A tyrosine on one of the target's helices is the landmark of this site, with arginines and acidic residues nearby and a largely nonpolar loop just beyond them. The target is an ABM domain-containing protein from Alphaproteobacteria, and the binder is a helical miniprotein of 70 residues.

Target sequence: MSYAVWAEVPIKSEHFEAACEAVADIVVETRGEAGCHRFEPYRAADGSPTVLIHERWNDRAAFDFHHAQDYTRAVYRKYEDWLSGPVRIRELSDLSER

Starting binder: QESFSEYLRRLRRIAERVLEQVGPDNRDDFLARARAEFEKAGIDDAAGYFFGYIVLDVYEKAARRARAAQ

The predicted pose of the binder on its target:
Amino acid sequence: MSYAVWAEVPIKSEHFEAACEAVADIVVETRGEAGCHRFEPYRAADGSPTVLIHERWNDRAAFDFHHAQDYTRAVYRKYEDWLSGPVRIRELSDLSER
Amino acid sequence: QESFSEYLRRLRRIAERVLEQVGPDNRDDFLARARAEFEKAGIDDAAGYFFGYIVLDVYEKAARRARAAQ
Repeated sequence: MSYAVWAEVPIKSEHFEAACEAVADIVVETRGEAGCHRFEPYRAADGSPTVLIHERWNDRAAFDFHHAQDYTRAVYRKYEDWLSGPVRIRELSDLSER
Repeated sequence: QESFSEYLRRLRRIAERVLEQVGPDNRDDFLARARAEFEKAGIDDAAGYFFGYIVLDVYEKAARRARAAQ
């Protein structure tokens, strides 16, 4: 059983480009984690300063493993000062087989 | 409404209270207890994003201090 989430990460507009760069910098390492099935960061096409991430993990423990990695923690140290509001996470259920 | 910085400080304080109760000797026990306390406080969705940054930072600092005291 996999653990799928949609994350919305609102960023202060003056830090948005740096925030996109920071999450993009960890994509390769993140996708290399044995428990990672999907890690797809996006920015909105309308230019809203929000980092959007579609993620899928083996389970909640794999999600937690990702958040314990030094490269992930480094992103959050930057984001702590850059966020314009709370991170929103929505757990997803598949409507069809993958 | 609680500012984001106040929210992060609240998460840190919860993790610190758990550490005081369980000590820095068993990382897995501490992490399980911290997660349970976050869930009890209603901090389950966003906590995943900050679990490593907040909870592991609290644990690692205490573990370093315990080693230095020996």

Every structure here, and every verdict on whether a mutation strengthens, weakens or maintains binding, is computed rather than measured. Each trial mutates the current lead, meaning the best binder so far. At first that is the starting design, which has no reliably predicted position on the target.

## Trial 1: E60V

E60V, in the binder's third helix, has a negative predicted effect. Neither version can be placed reliably, so contacts cannot explain the result. Valine is a poorer helix former than glutamate, which may contribute.

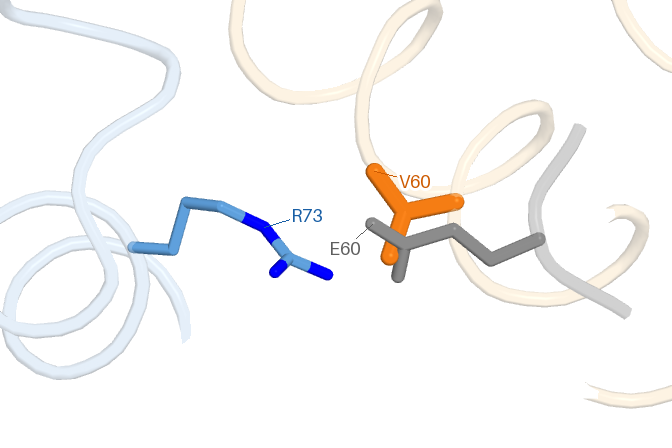
E60V beside target R73, with the old side chain in gray, the new one in orange and the target in blue. Throughout, dashed lines are the polar contacts of just the one model drawn; only those that persist from model to model count as bonds in the text.

## Trial 2: R9K

For R9K, in the first helix, the predicted effect is neutral, and arginine stays. The swap preserves the positive charge, and the binder's placement remains uncertain.

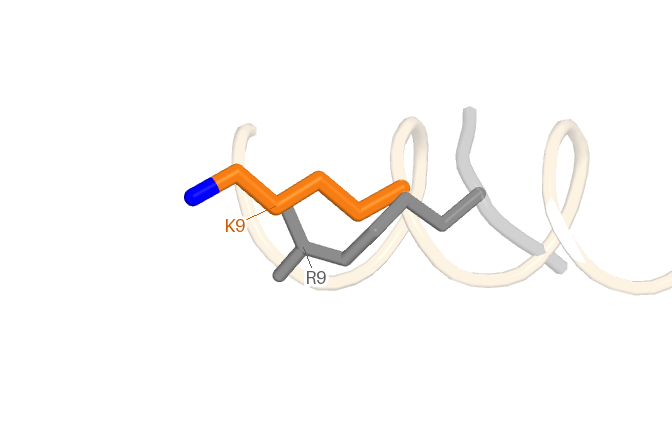
R9K, with no target residue near enough to draw.

## Trial 3: F4Y

F4Y adds a hydroxyl to a ring early in the first helix, and the predicted effect is positive. The binder now takes a defined position, with Y4 lying against the target loop of L83, S84, G85 and P86. A ring with a polar tip plausibly suits this mix of nonpolar side chains and polar backbone. This variant becomes the current lead.

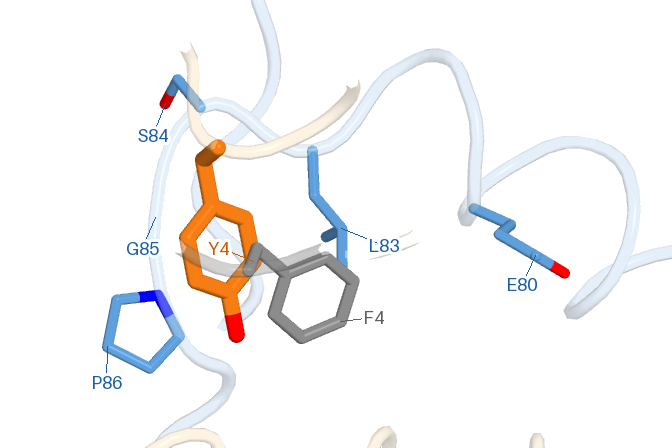
F4Y with target E80, L83, S84, G85 and P86.

## Trial 4: F50Y

F50Y makes the same substitution in the third helix, with a negative predicted effect. In the current lead, F50 rests against target Y76, L83 and V87, whereas the variant has no dependable placement. A hydroxyl is probably costly in these greasy surroundings, where it would give up water with little in return.

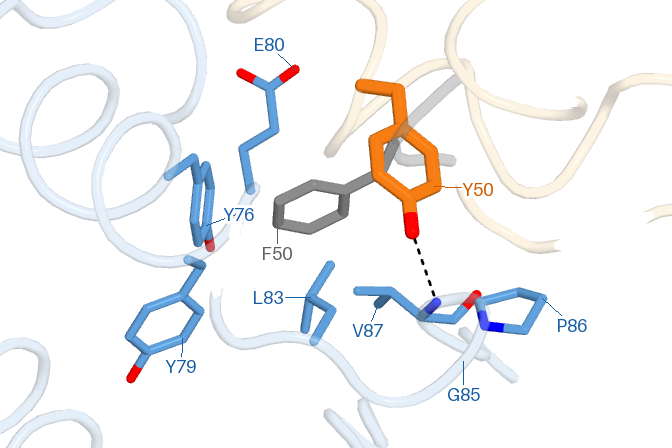
F50Y among target Y76, Y79, E80, L83 and V87.

## Trial 5: L8P + Y53F

The predicted effect of L8P + Y53F is strongly negative. Beforehand, L8 in the first helix touches target E80, while Y53 in the third lies against target R73 and Y76 and hydrogen bonds to the R73 backbone. Afterward, the binding position is uncertain. Proline disrupts helices and is the natural suspect, but this pair alone cannot assign blame.

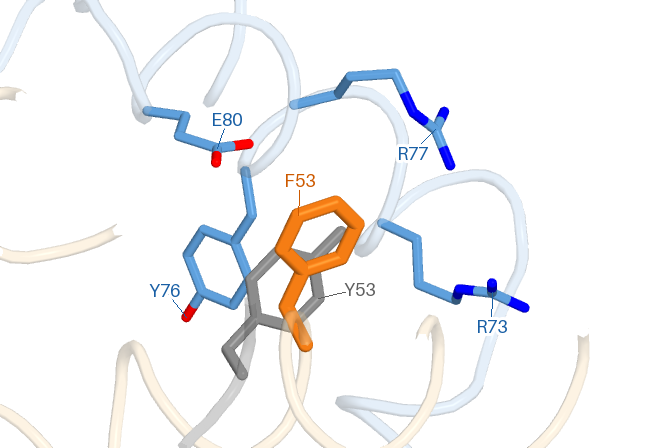
The Y53F mutation of the pair, with target R73, Y76, R77 and E80.

## Trial 6: Y53F

On its own, Y53F has a positive predicted effect and joins the current lead. F53 gives up the backbone hydrogen bond, keeps contact with target R73 and Y76, and also reaches R77. Arginine has a nonpolar stem beneath its charged tip, so a plain ring may fit well here. The result also points to L8P as the cause of the previous loss.

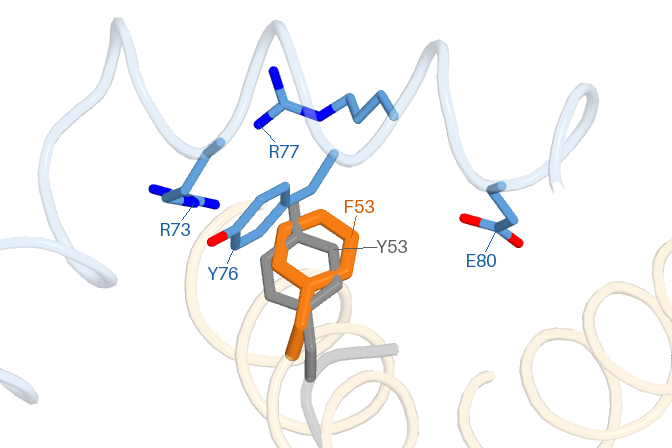
Y53F with target R73, Y76, R77 and E80.

## Trial 7: Y4W

Enlarging the ring with Y4W gives a strongly negative predicted effect. Y4 lies along the target loop from L83 to P86, but with tryptophan the complex is no longer well defined. Since phenylalanine also does less well than tyrosine, both ring size and the hydroxyl seem to matter.

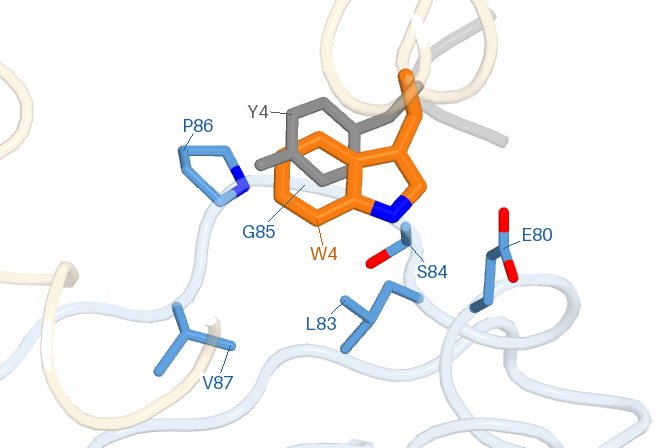
Y4W with target E80 and the loop from L83 to V87.

## Trial 8: F53E

F53E trades a ring for an acid, and the predicted effect is strongly negative. F53 sits against target R73, Y76 and R77, while the glutamate variant cannot be positioned reliably. The arginines might seem to invite a negative charge, but this spot apparently needs nonpolar surface more.

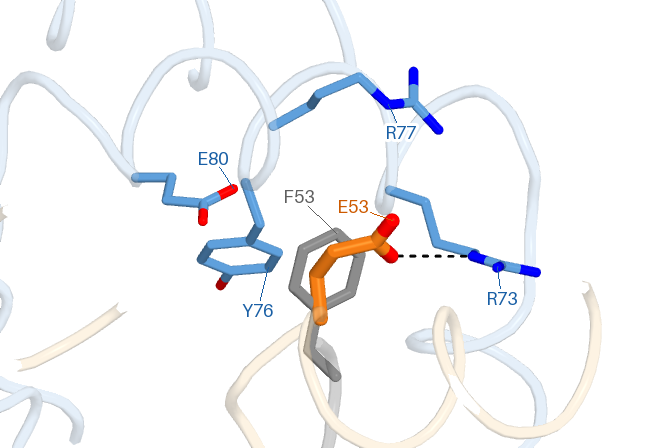
F53E with target R73, Y76, R77 and E80.

## Trial 9: F50K

With F50K, the predicted effect is negative. F50 in the current lead contacts target Y76, Y79, E80 and L83, whereas lysine only grazes P86 and forms no salt bridge with E80. As with tyrosine at this position, a polar end seems ill suited to the patch.

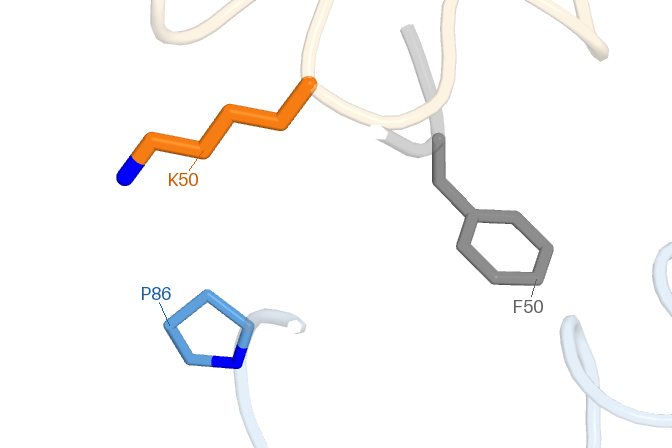
F50K near target P86, with the old binder superimposed on the new pose.

## Trial 10: R9E

R9E reverses a charge in the first helix, with a strongly negative predicted effect. R9 forms a salt bridge with target D81, and the variant has no trustworthy placement. Glutamate would face an acidic stretch of the target, so attraction probably turns into repulsion.

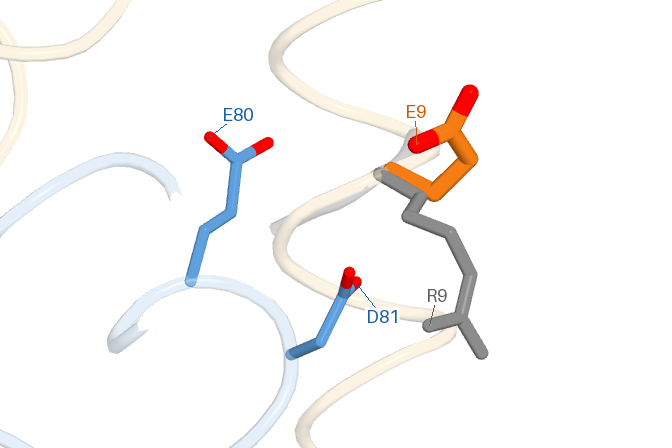
R9E near target E80 and D81, with the variant superimposed on the earlier design's pose.

## Trial 11: Y49F + F50M

Y49F + F50M changes neighbors in the third helix. The predicted effect is strongly positive, and both mutations are carried forward.

Y49 contacts target F63, H67, Y76 and I89, hydrogen bonding to H67 and Y76. F49 loses those bonds and the F63 contact, keeps the other packing and adds V87. M50 retains target Y76, E80 and L83 and exchanges Y79 for V87. A plain ring beside a flexible nonpolar chain may fit this surface more closely, although neither mutation can be credited separately.

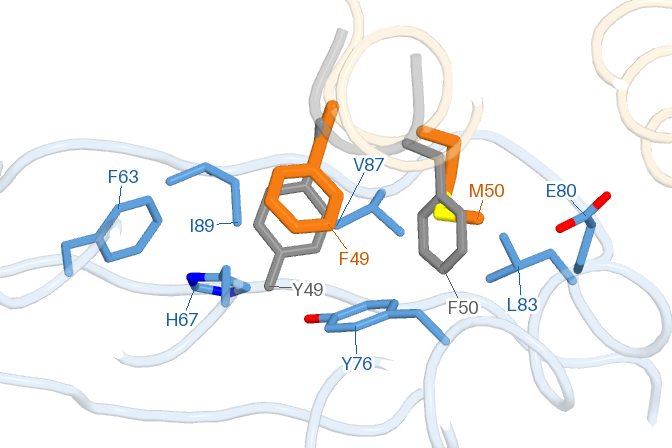
Y49F + F50M with target F63, H67, Y76, E80, L83, V87 and I89.

## Trial 12: N26D

N26D, in a binder loop, is neutral in its predicted effect and is not kept. Neither side chain makes lasting contact with the target, which probably explains why the added charge matters so little.

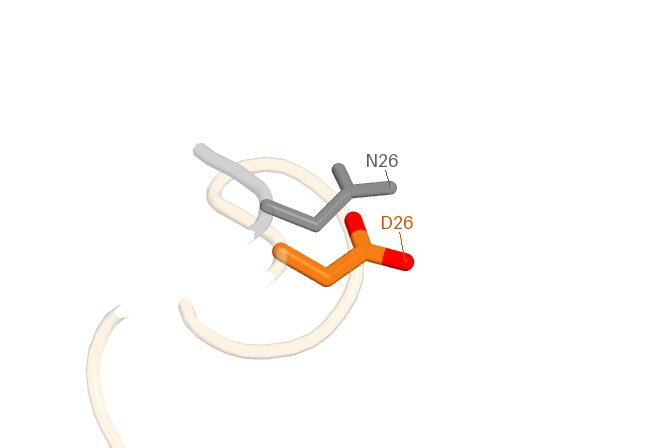
N26D, with no target residue within drawing range.

## Trial 13: F53T + D57W

Together, F53T + D57W in the third helix have a negative predicted effect. Where F53 lies against target R73, Y76 and R77, threonine only brushes Y76. D57 forms salt bridges with target R73 and R77, while tryptophan simply leans on R73. The lost packing, the lost charge pairing or both could be responsible.

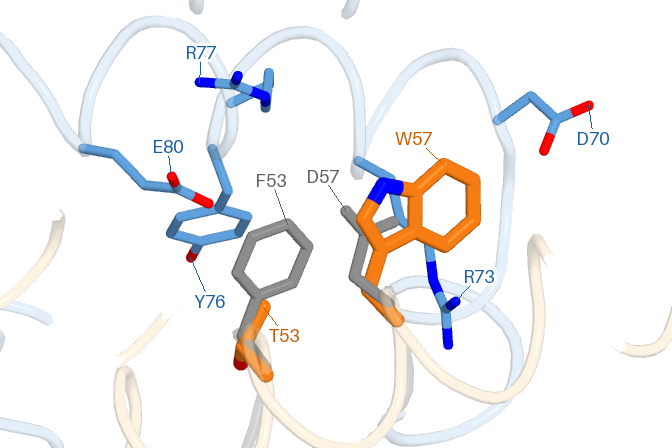
F53T + D57W with target D70, R73, Y76, R77 and E80.

## Trial 14: G52R + K61R

G52R + K61R puts two arginines into the third helix. The predicted effect is positive, and the pair enters the current lead.

G52 has no stable target contact, while R52 approaches target R60. Binder position 61 stays near target R77 and now packs against it. Both arginines thus sit near like charges, so the contacts explain the gain poorly. The added packing may help, or replacing glycine may steady the helix, but the trial cannot separate these possibilities.

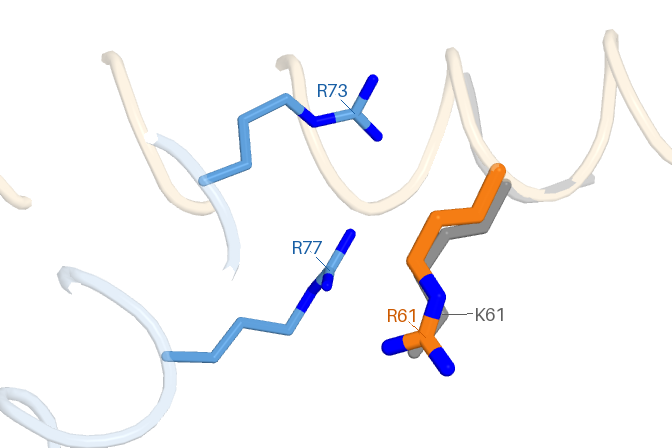
The K61R mutation of the pair, with target R73 and R77.

## Trial 15: F49T

Shrinking a side chain with F49T has a negative predicted effect. F49 spans target H67, Y76, V87 and I89, but threonine reaches only Y76. Binder M50 also loses contact with target V87, suggesting that the ring helps seat its neighbor.

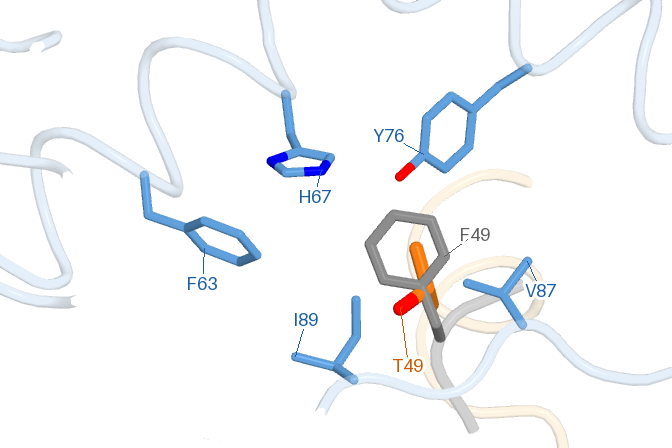
F49T with target F63, H67, Y76, V87 and I89.

## Trial 16: L19V

The predicted effect of L19V, in the first helix, is neutral, so leucine remains. Neither residue engages the target consistently, and the binder seems to tolerate the smaller side chain.

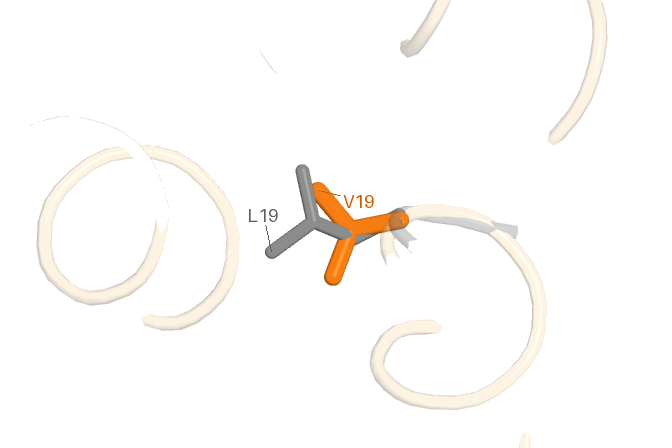
L19V, with no target residue close enough to show.

## Trial 17: R61E

R61E swaps a base for an acid, with a neutral predicted effect, and the current lead keeps arginine. R61 packs against target R77 despite their like charges, whereas E61 forms a salt bridge with it. Better charge pairing may offset lost packing, or the position may be too exposed to water for charge to count for much.

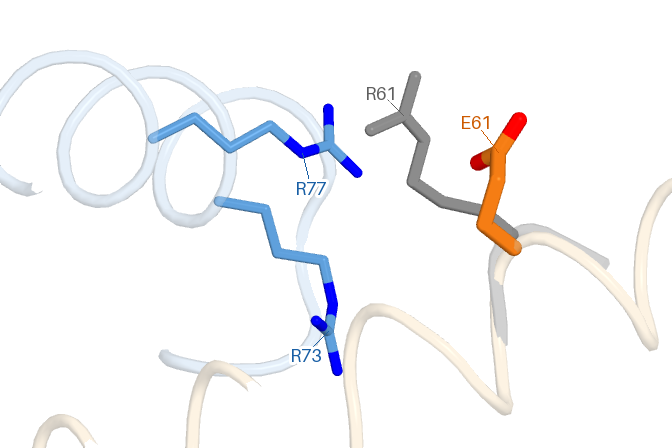
R61E with target R73 and R77.

## Trial 18: I54K

For I54K, in the third helix, the predicted effect is strongly negative. Lysine keeps isoleucine's contact with target E80 and adds a salt bridge to it. Binder S5 gains hydrogen bonds to the backbone of target E80 and D81, and binder R9 gains contact with E80, while binder F53 loses contact with target R77.

These mostly added contacts do not explain so large a loss. One possibility is that partly burying a charge where isoleucine sat costs more than the new interactions repay.

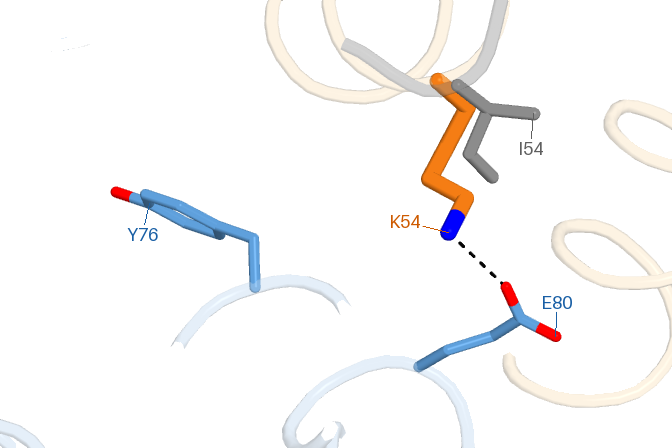
I54K with target Y76 and E80.

## The resulting design

The best design overall comes from trial 14 and carries F4Y + Y49F + F50M + G52R + Y53F + K61R. Relative to the start, the combined predicted effect is strongly positive, and the interface is modelled with confidence.

Final binder: QESYSEYLRRLRRIAERVLEQVGPDNRDDFLARARAEFEKAGIDDAAGFMFRFIVLDVYERAARRARAAQ

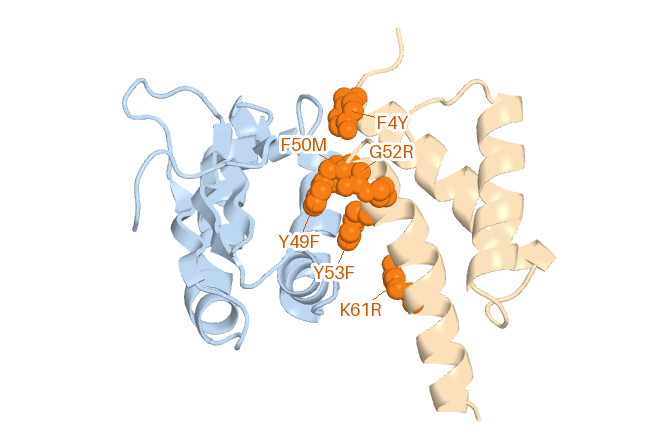
The whole final complex, with the target in pale blue, the binder in pale orange and side chains that differ from the start as orange spheres.

## What this target wants

The predictions favor a nonpolar cluster on the binder's third helix, gathered around target Y76. Phenylalanine at binder position 49 reaches target H67, V87 and I89, methionine at 50 meets target L83 and V87, and phenylalanine at 53 lies against target R73 and R77. Isoleucine at 54 is preferred to lysine, even beside target E80. On the first helix, tyrosine at 4 is the best ring tried against the target's L83 to P86 loop.

Around this cluster, the favored design pairs opposite charges: binder R9 with target D81, and binder D57 with target R73 and R77. Binder R12 and R64 pair with target E80 and D70, respectively, though neither is tested by mutation. Arginines at binder positions 52 and 61 are favored as a pair, and 61 accepts glutamate about equally well.

The predictions argue against polar or charged groups in the nonpolar cluster, small replacements for its rings, tryptophan at 4, an acid at 9 and, by inference, proline within the first helix. At the center of this site, they favor close nonpolar fit over an extra hydrogen bond or salt bridge.